Mutating a minibinder against a Berkelbacteria nucleotidyltransferase domain

The target is a polymerase beta nucleotidyltransferase domain-containing protein from Candidatus Berkelbacteria. Its binding site spans helices, strands and loops, and mixes hydrophobic side chains with charged ones.

Target sequence: MNLSQIKKKVIPILKSRQIAKAAIFGSYADRSSNKQSDIDILIDFGKNKHKKSLLDLIGLEQELTDATQTKVDLITYGSIYPPLKETIAKQQKTIL

Starting binder, 82 residues: MFKDLFDEAEKALEKAFETGDIREAIREIIKIIKKSDLDSSITSKMVSKFKFVLDNGDDKHFDKLVPALKRLFKEYEKEQEQ

All structures and outcomes here are predictions from modeled complexes, not measurements. Each trial mutates the reference, meaning the best binder so far, and is compared with it.

Trial 1. Problem: Is p.Ser48Met harmful or helpful? Solution: Harmful, the prediction says. Binder Ser48 rests on target Ile75 and hydrogen-bonds to the target's Tyr81 backbone. Methionine touches more of the target, including Ser79 and Ile80, but cannot make that bond, and binder Asp55 loses its bond to target Ser79. A small polar side chain seems to suit this spot better.

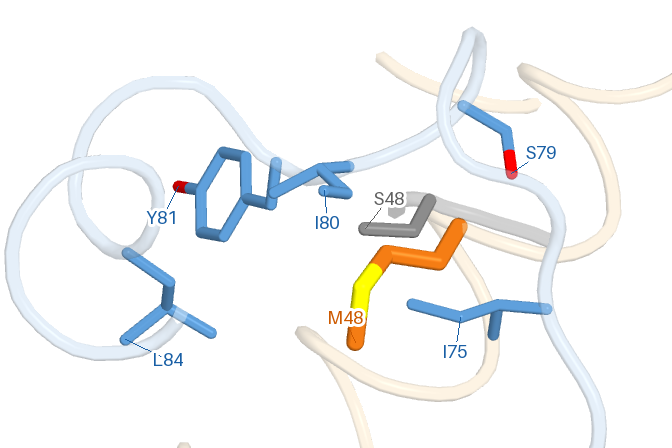
The p.Ser48Met mutation near target Ile75, Ser79 and Tyr81, with the old side chain gray, the new one orange and target residues blue. Here and below, any dashes link polar atoms that lie close in one sampled model; the text goes by what most predictions agree on, which may be fewer bonds.

Trial 2. Problem: Is binding preserved with p.Lys34Arg and p.Tyr76Glu? Solution: No, it is predicted to fall sharply, and no reliable complex emerges. In the reference, binder Lys34 touches target Tyr81, while binder Tyr76 lies against target Asp73 and hydrogen-bonds to it. Glutamate would put one acid beside another, a plausible but unisolated cause.

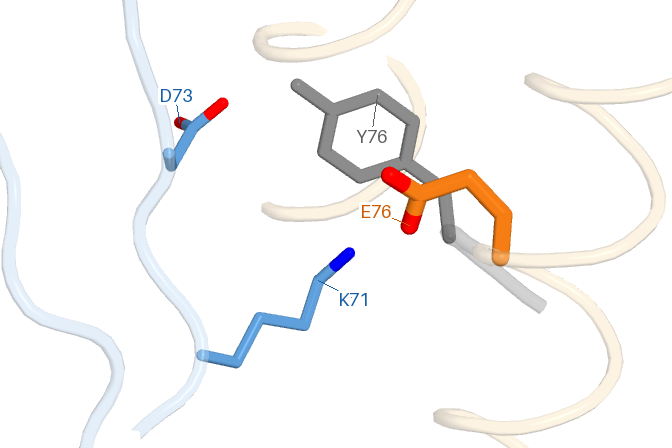
The p.Tyr76Glu mutation with target Lys71 and Asp73.

Trial 3. Problem: Do p.Lys34Phe and p.Tyr76Asn strengthen binding? Solution: No, modeled binding gets far weaker, and the binder's placement is again uncertain. Asparagine adds no charge, so repulsion cannot explain both trials. It may be too short to reach target Asp73, though the phenylalanine could also contribute.

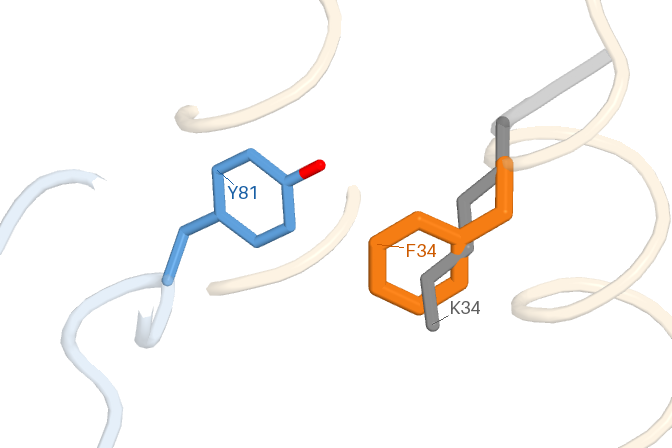
The p.Lys34Phe mutation with target Tyr81.

Trial 4. Problem: Should I expect p.Lys49Phe and p.Val53Glu to boost binding? Solution: No, expect a steep decline, with no dependable pose. Binder Lys49, in helix 3, lays its carbon chain on target Leu54 and Leu57, while its amine reaches target Glu61, Asp73 and the Leu74 backbone. Phenylalanine offers none of those polar bonds. Glutamate also puts a charge where binder Val53 meets target Leu54.

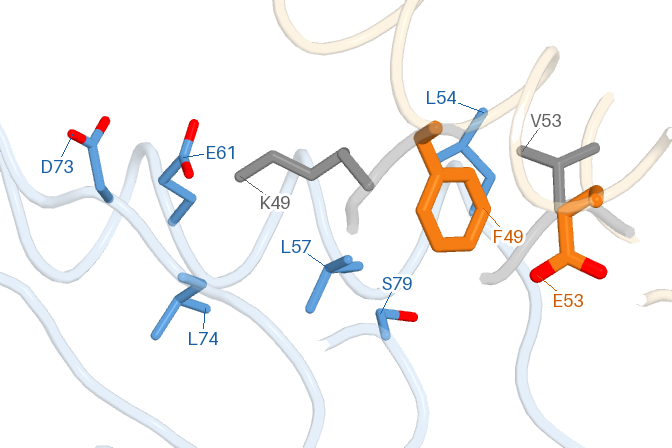
The p.Lys49Phe and p.Val53Glu mutations with target Leu54, Leu57, Glu61 and Asp73.

Trial 5. Problem: Are p.Lys49Leu, p.Phe52Gln, p.Leu65Val and p.Leu72Val harmful or helpful together? Solution: Very harmful, apparently, as the model finds no convincing complex. Binder Lys49 loses its charge, and the Phe52 ring, which sits among target Phe45, Leu54, Leu57 and Thr76, gives way to a polar group. Two binder leucines touching target Leu54 also shrink. The effects cannot be separated.

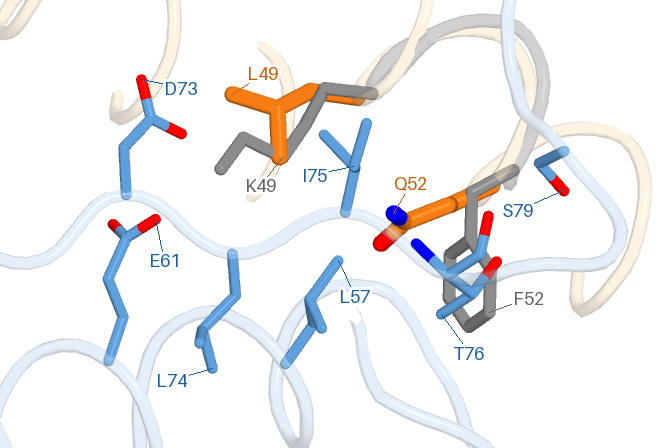
The p.Phe52Gln and p.Lys49Leu mutations, overlaid on the reference pose, with target Leu57, Glu61, Asp73 and Thr76.

Trial 6. Problem: Is binding preserved with p.Asn56Ser and p.Glu75Lys? Solution: Preserved and improved, according to the model. Binder Glu75, in helix 4, pairs with target Lys71 but sits near the like charge of target Glu61. Lysine instead forms a salt bridge with target Asp73 and bonds to the target's Val72 backbone. Binder Ser56 keeps a bond to the target's Lys52 backbone and adds one to target His50. Better charge matching probably helps, though either mutation may be responsible. Both enter the reference.

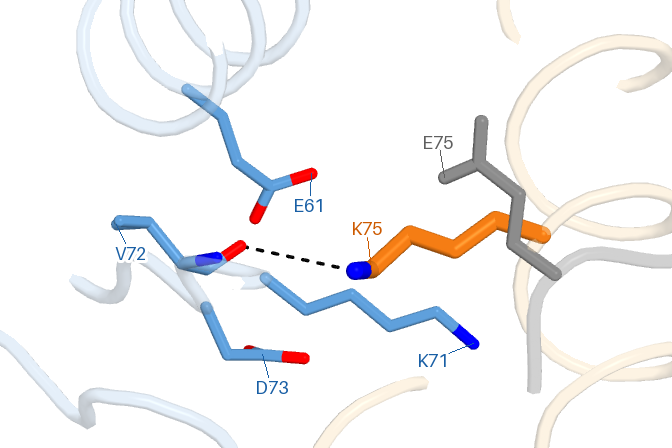
The p.Glu75Lys mutation with target Glu61, Lys71, Val72 and Asp73.

Trial 7. Problem: Does p.Asp58Ala strengthen binding? Solution: Yes, it strengthens predicted binding. Binder Asp58, in the loop after helix 3, touches target Ser53 and bonds to the target's Leu54 backbone. Alanine nestles against target Lys51 and Lys52 instead, and binder Asp59 takes up the Ser53 contact. The smaller side chain may let the loop settle more favorably. It is carried forward.

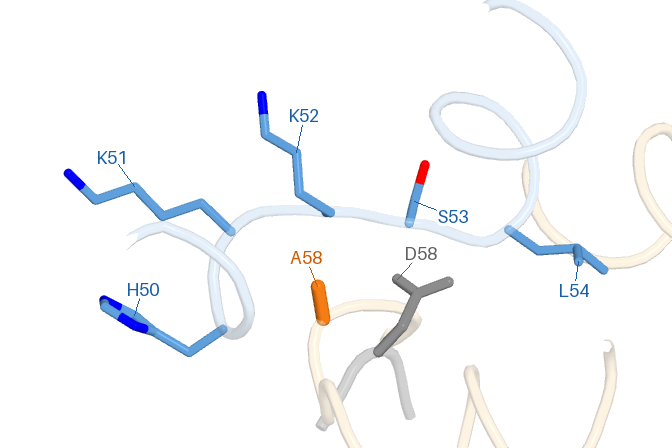
The p.Asp58Ala mutation with target residues His50 through Leu54.

Trial 8. Problem: Should I expect p.Ser44Phe, p.Ser48Tyr, p.Lys51Trp and p.Phe52His to boost binding? Solution: No, expect a large decline and no well-defined complex. Three bulky rings arrive where helix 3 meets the target's Ser79 to Pro82 stretch, which may crowd it. Histidine also makes binder position 52 more polar beside target Phe45 and Leu57.

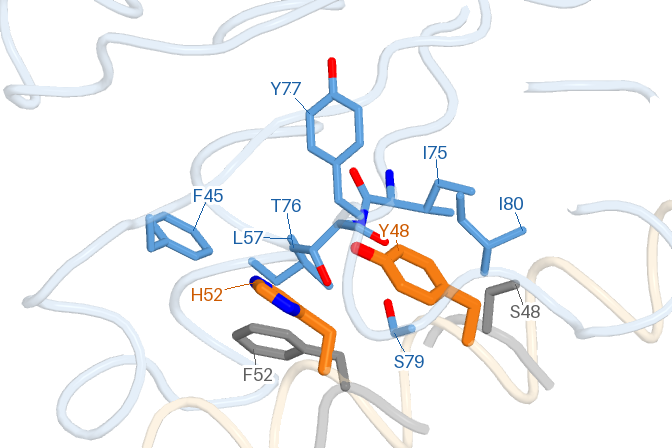
The p.Phe52His and p.Ser48Tyr mutations, overlaid on the reference pose, with target Phe45, Leu57, Ile75 and Ser79.

Trial 9. Problem: Are p.Lys34Arg, p.Phe52Met, p.Ala58Glu and p.Asp59Asn harmful or helpful? Solution: Very harmful, by prediction. Binder Met52 still reaches target Phe45 but leaves Leu57 and Thr76. Binder Glu58 takes over the bond to the target's Leu54 backbone, while binder Asn59 makes no lasting contact. Position 34 only grazes target Tyr81 either way, so the ring and loop changes are likelier causes.

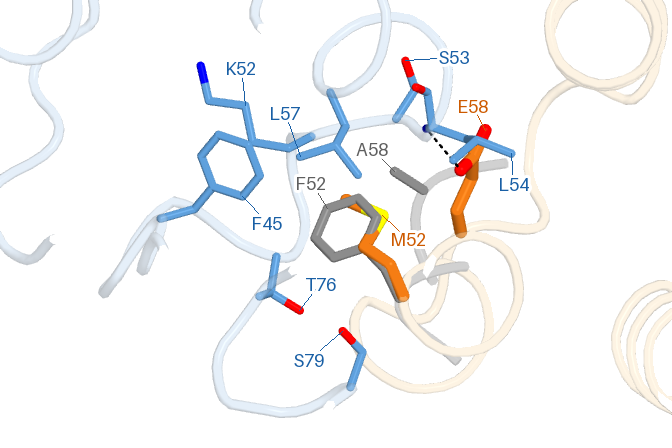
The p.Phe52Met and p.Ala58Glu mutations with target Phe45, Ser53, Leu54, Leu57 and Thr76.

Trial 10. Problem: Is binding preserved with p.Phe52Trp, p.Val53Ile, p.Asp55Glu and p.Leu72Glu? Solution: No, it is predicted to drop heavily, with no trustworthy pose. Tryptophan may be too large for the space binder Phe52 fills, and binder Glu72 puts a charge by hydrophobic target Ile58. The other mutations enlarge side chains that touch target Leu54 and pair with target Lys49, so the cause stays open.

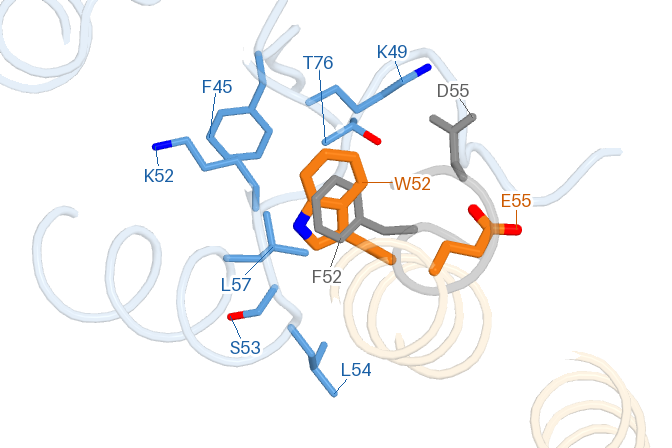
The p.Phe52Trp and p.Asp55Glu mutations, overlaid on the reference pose, with target Phe45, Lys49, Leu57 and Thr76.

Trial 11. Problem: Do p.Lys51Met, p.Phe52Leu, p.Ser56Thr and p.Gln82Leu strengthen binding? Solution: No, computed binding gets much weaker. Binder Met51 and Thr56 keep their predecessors' contacts. Binder Leu52 gains target Leu54 but misses target Phe45 and Lys52, and binder Leu82 gives up a hydrogen bond to target Lys71. Hydrophobicity alone may not replace the ring's shape.

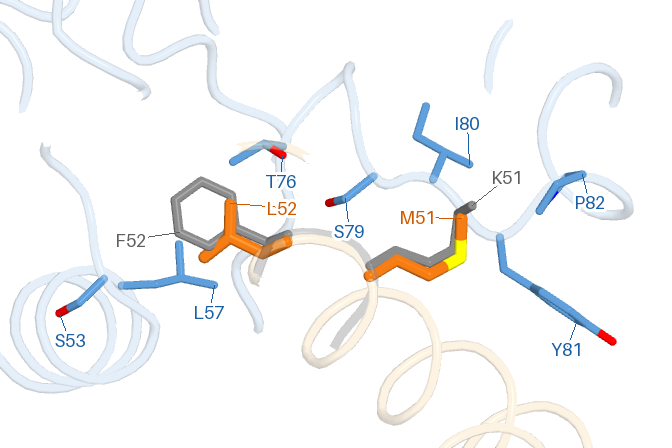
The p.Phe52Leu and p.Lys51Met mutations with target Leu57, Thr76, Ser79 and Pro82.

Trial 12. Problem: Should I expect p.Lys34Glu, p.Pro67Lys, p.Arg71Leu and p.Glu79Leu to boost binding? Solution: Yes, a boost is likely. In helix 4, binder Lys67 gains contact with target Leu55, and binder Leu71 settles on target Ile58, which arginine only brushed. Binder Leu79 stays on target Lys71 while removing an acid near target Asp38. Position 34 remains marginal. Added packing and reduced repulsion plausibly combine, and all four mutations join the reference.

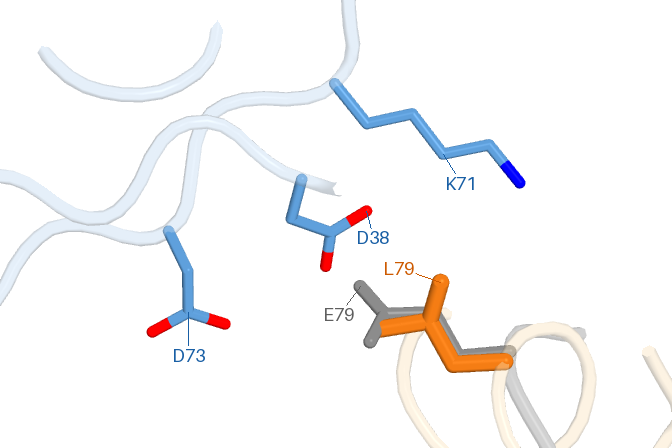
The p.Glu79Leu mutation with target Asp38, Lys71 and Asp73.

Trial 13. Problem: Are p.Ser44Phe and p.Lys49Leu harmful or helpful? Solution: Strongly harmful in the model. Binder Phe44 touches target Tyr81 and Leu84, as serine does. Binder Leu49 lies on target Leu54 and Leu57 but forfeits the salt bridges to target Glu61 and Asp73 and the bond to the target's Leu74 backbone. Those losses are the likelier explanation.

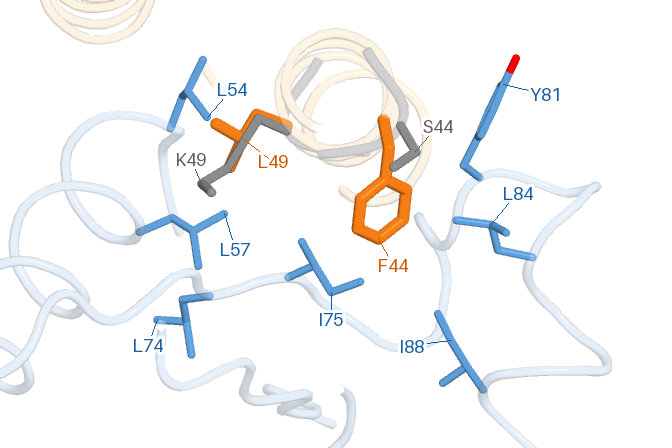
The p.Lys49Leu and p.Ser44Phe mutations with target Leu54, Leu57, Tyr81 and Leu84.

Trial 14. Problem: Is binding preserved with p.Lys49Arg and p.Asp59Thr? Solution: No, the predicted loss is large. Binder Arg49 keeps both salt bridges but loses target Leu57 and the Leu74 backbone bond. Binder Thr59 loses aspartate's hold on target Ser53 and Leu54, and binder Ala58 loses its contacts too. Charge alone may not suffice at position 49, but the loop change could equally matter.

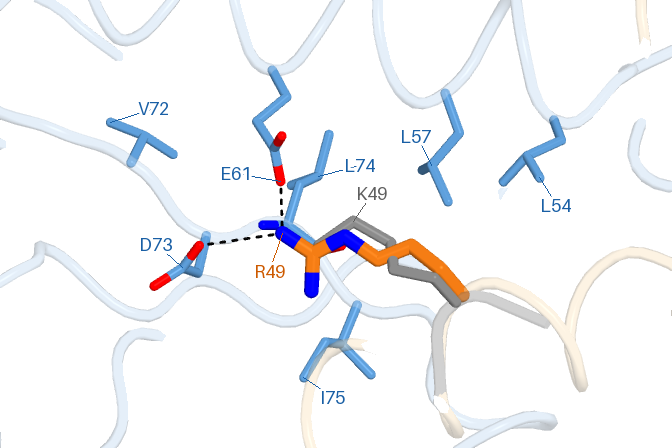
The p.Lys49Arg mutation with target Leu57, Glu61, Asp73 and Leu74.

Trial 15. Problem: Do p.Lys45Arg, p.Lys51Asn, p.Ser56Lys and p.Ala58Lys strengthen binding? Solution: No, predicted binding gets weaker. Binder Arg45 pairs with target Asp40 but no longer Asp38. Binder Asn51 bonds to the target's Ser79 backbone but leaves Tyr81 and Pro82. Binder Lys56 loses serine's hydrogen bonds, while Lys58 gains a backbone bond to target Lys52. Both new lysines face a lysine-rich target stretch, where repulsion is possible.

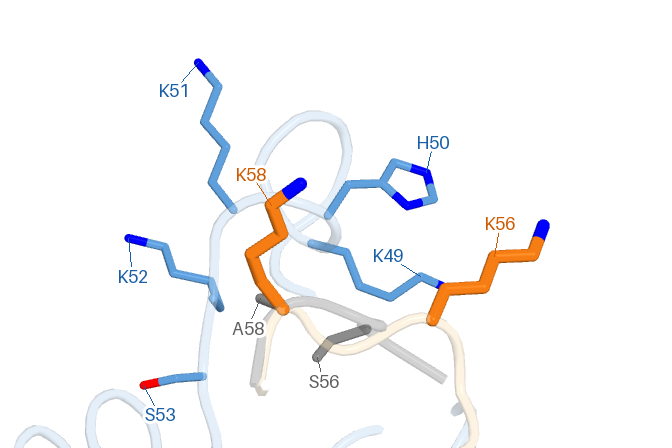
The p.Ala58Lys and p.Ser56Lys mutations with target residues Lys49 through Ser53.

Trial 16. Problem: Should I expect p.Phe52Ile and p.Asp59Lys to boost binding? Solution: No, expect a major decline. Binder Ile52, like leucine, fails to reach target Phe45 and Lys52. Binder Lys59 loses the bond to the target's Leu54 backbone, whose amide would suit an acceptor such as aspartate. Either loss could contribute.

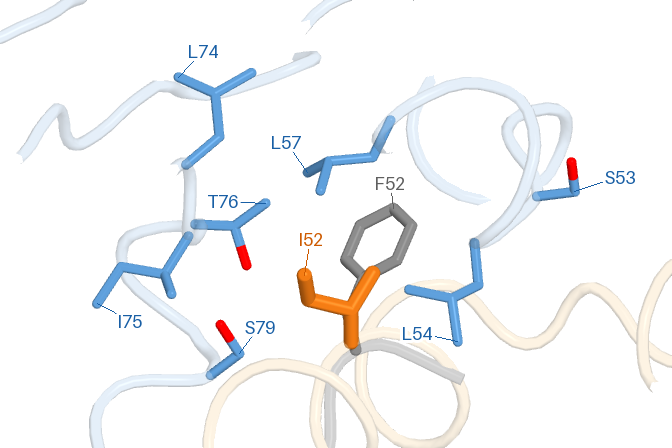
The p.Phe52Ile mutation with target Leu54, Leu57, Thr76 and Ser79.

Trial 17. Problem: Is p.Tyr76Gln harmful or helpful? Solution: Harmful, the model suggests. Glutamine keeps neither tyrosine's packing nor its hydrogen bond with target Asp73. Binder Lys75 also loses its salt bridge to that residue, and binder Lys45 its bridge to target Asp40. This single mutation suggests that tyrosine supports the surrounding charged network, consistent with trials 2 and 3.

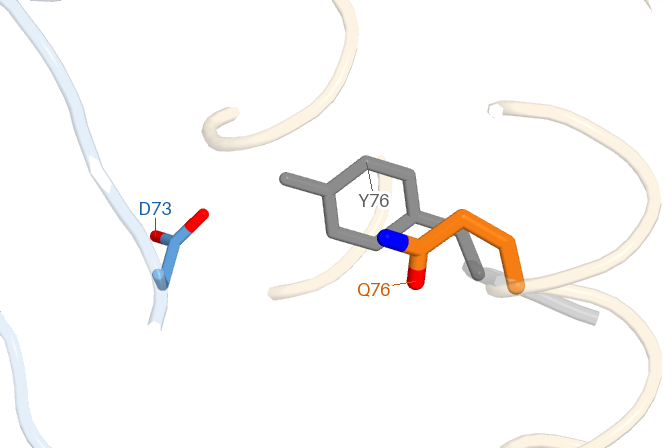
The p.Tyr76Gln mutation with target Asp73.

Trial 18. Problem: Is binding preserved with p.Ala58Ile, p.Asp59Ile, p.Lys64Met and p.Ala68Gly? Solution: No, predicted binding is greatly reduced, and the pose is unresolved. The isoleucines add bulk to the binder loop and remove Asp59's hydrogen-bonding group. Methionine alters a contact with target Leu55, while glycine removes a methyl touching target Leu54 and Leu55 and may loosen helix 4. No single cause stands out.

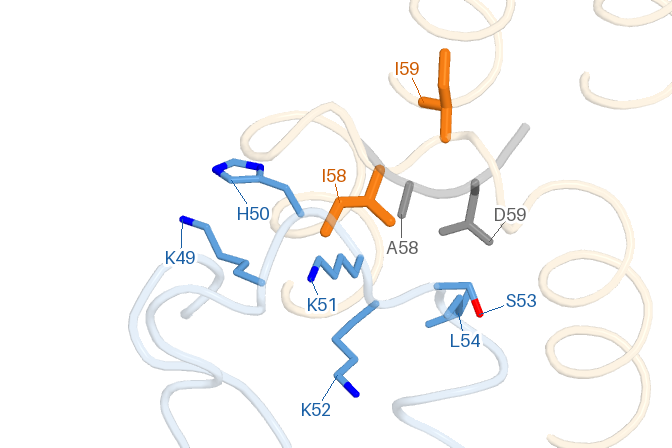
The p.Ala58Ile and p.Asp59Ile mutations, overlaid on the reference pose, with target residues Lys49 through Leu54.

The best design is the one from trial 12, carrying p.Lys34Glu, p.Asn56Ser, p.Asp58Ala, p.Pro67Lys, p.Arg71Leu, p.Glu75Lys and p.Glu79Leu. It is predicted to bind far better than the starting binder, and its interface is modeled with confidence.

Final sequence: MFKDLFDEAEKALEKAFETGDIREAIREIIKIIEKSDLDSSITSKMVSKFKFVLDSGADKHFDKLVKALKLLFKKYEKLQEQ

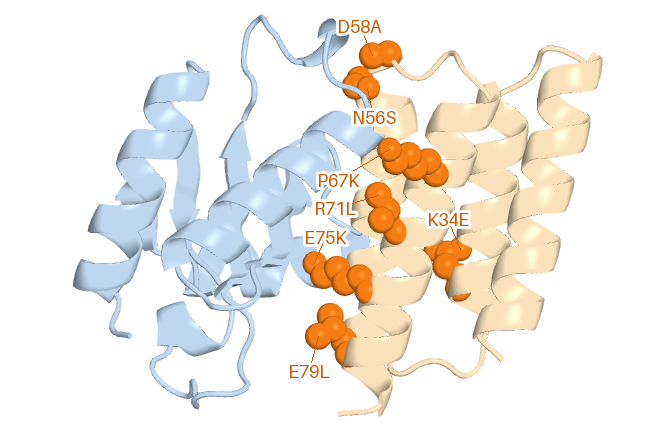
The final complex, with the target pale blue, the binder pale orange and side chains that differ from the start as orange spheres.

Against the target's acidic patch of Asp38, Asp40, Glu61 and Asp73, the predictions favor lysines at binder positions 45, 49 and 75, with Tyr76 alongside and no acid at 75 or 79. Binder Lys49 appears especially well matched, combining salt bridges, packing and a backbone bond.

For the hydrophobic surface, they favor binder Phe52 against target Phe45, Leu57 and Thr76, and binder Val53, Ala68, Leu71 and Leu72 over target Leu54, Leu55 and Ile58. Where the target offers backbone contacts, they favor compact side chains: binder Ser48, Ser56, Ala58 and Asp59.

The predictions argue against bulk at binder positions 48 and 58, and against replacing binder Lys49, Phe52, Asp59 or Tyr76. Only the preferences at 48, 58 and 76 rest on single mutations; the rest are inferred from contacts and combined changes.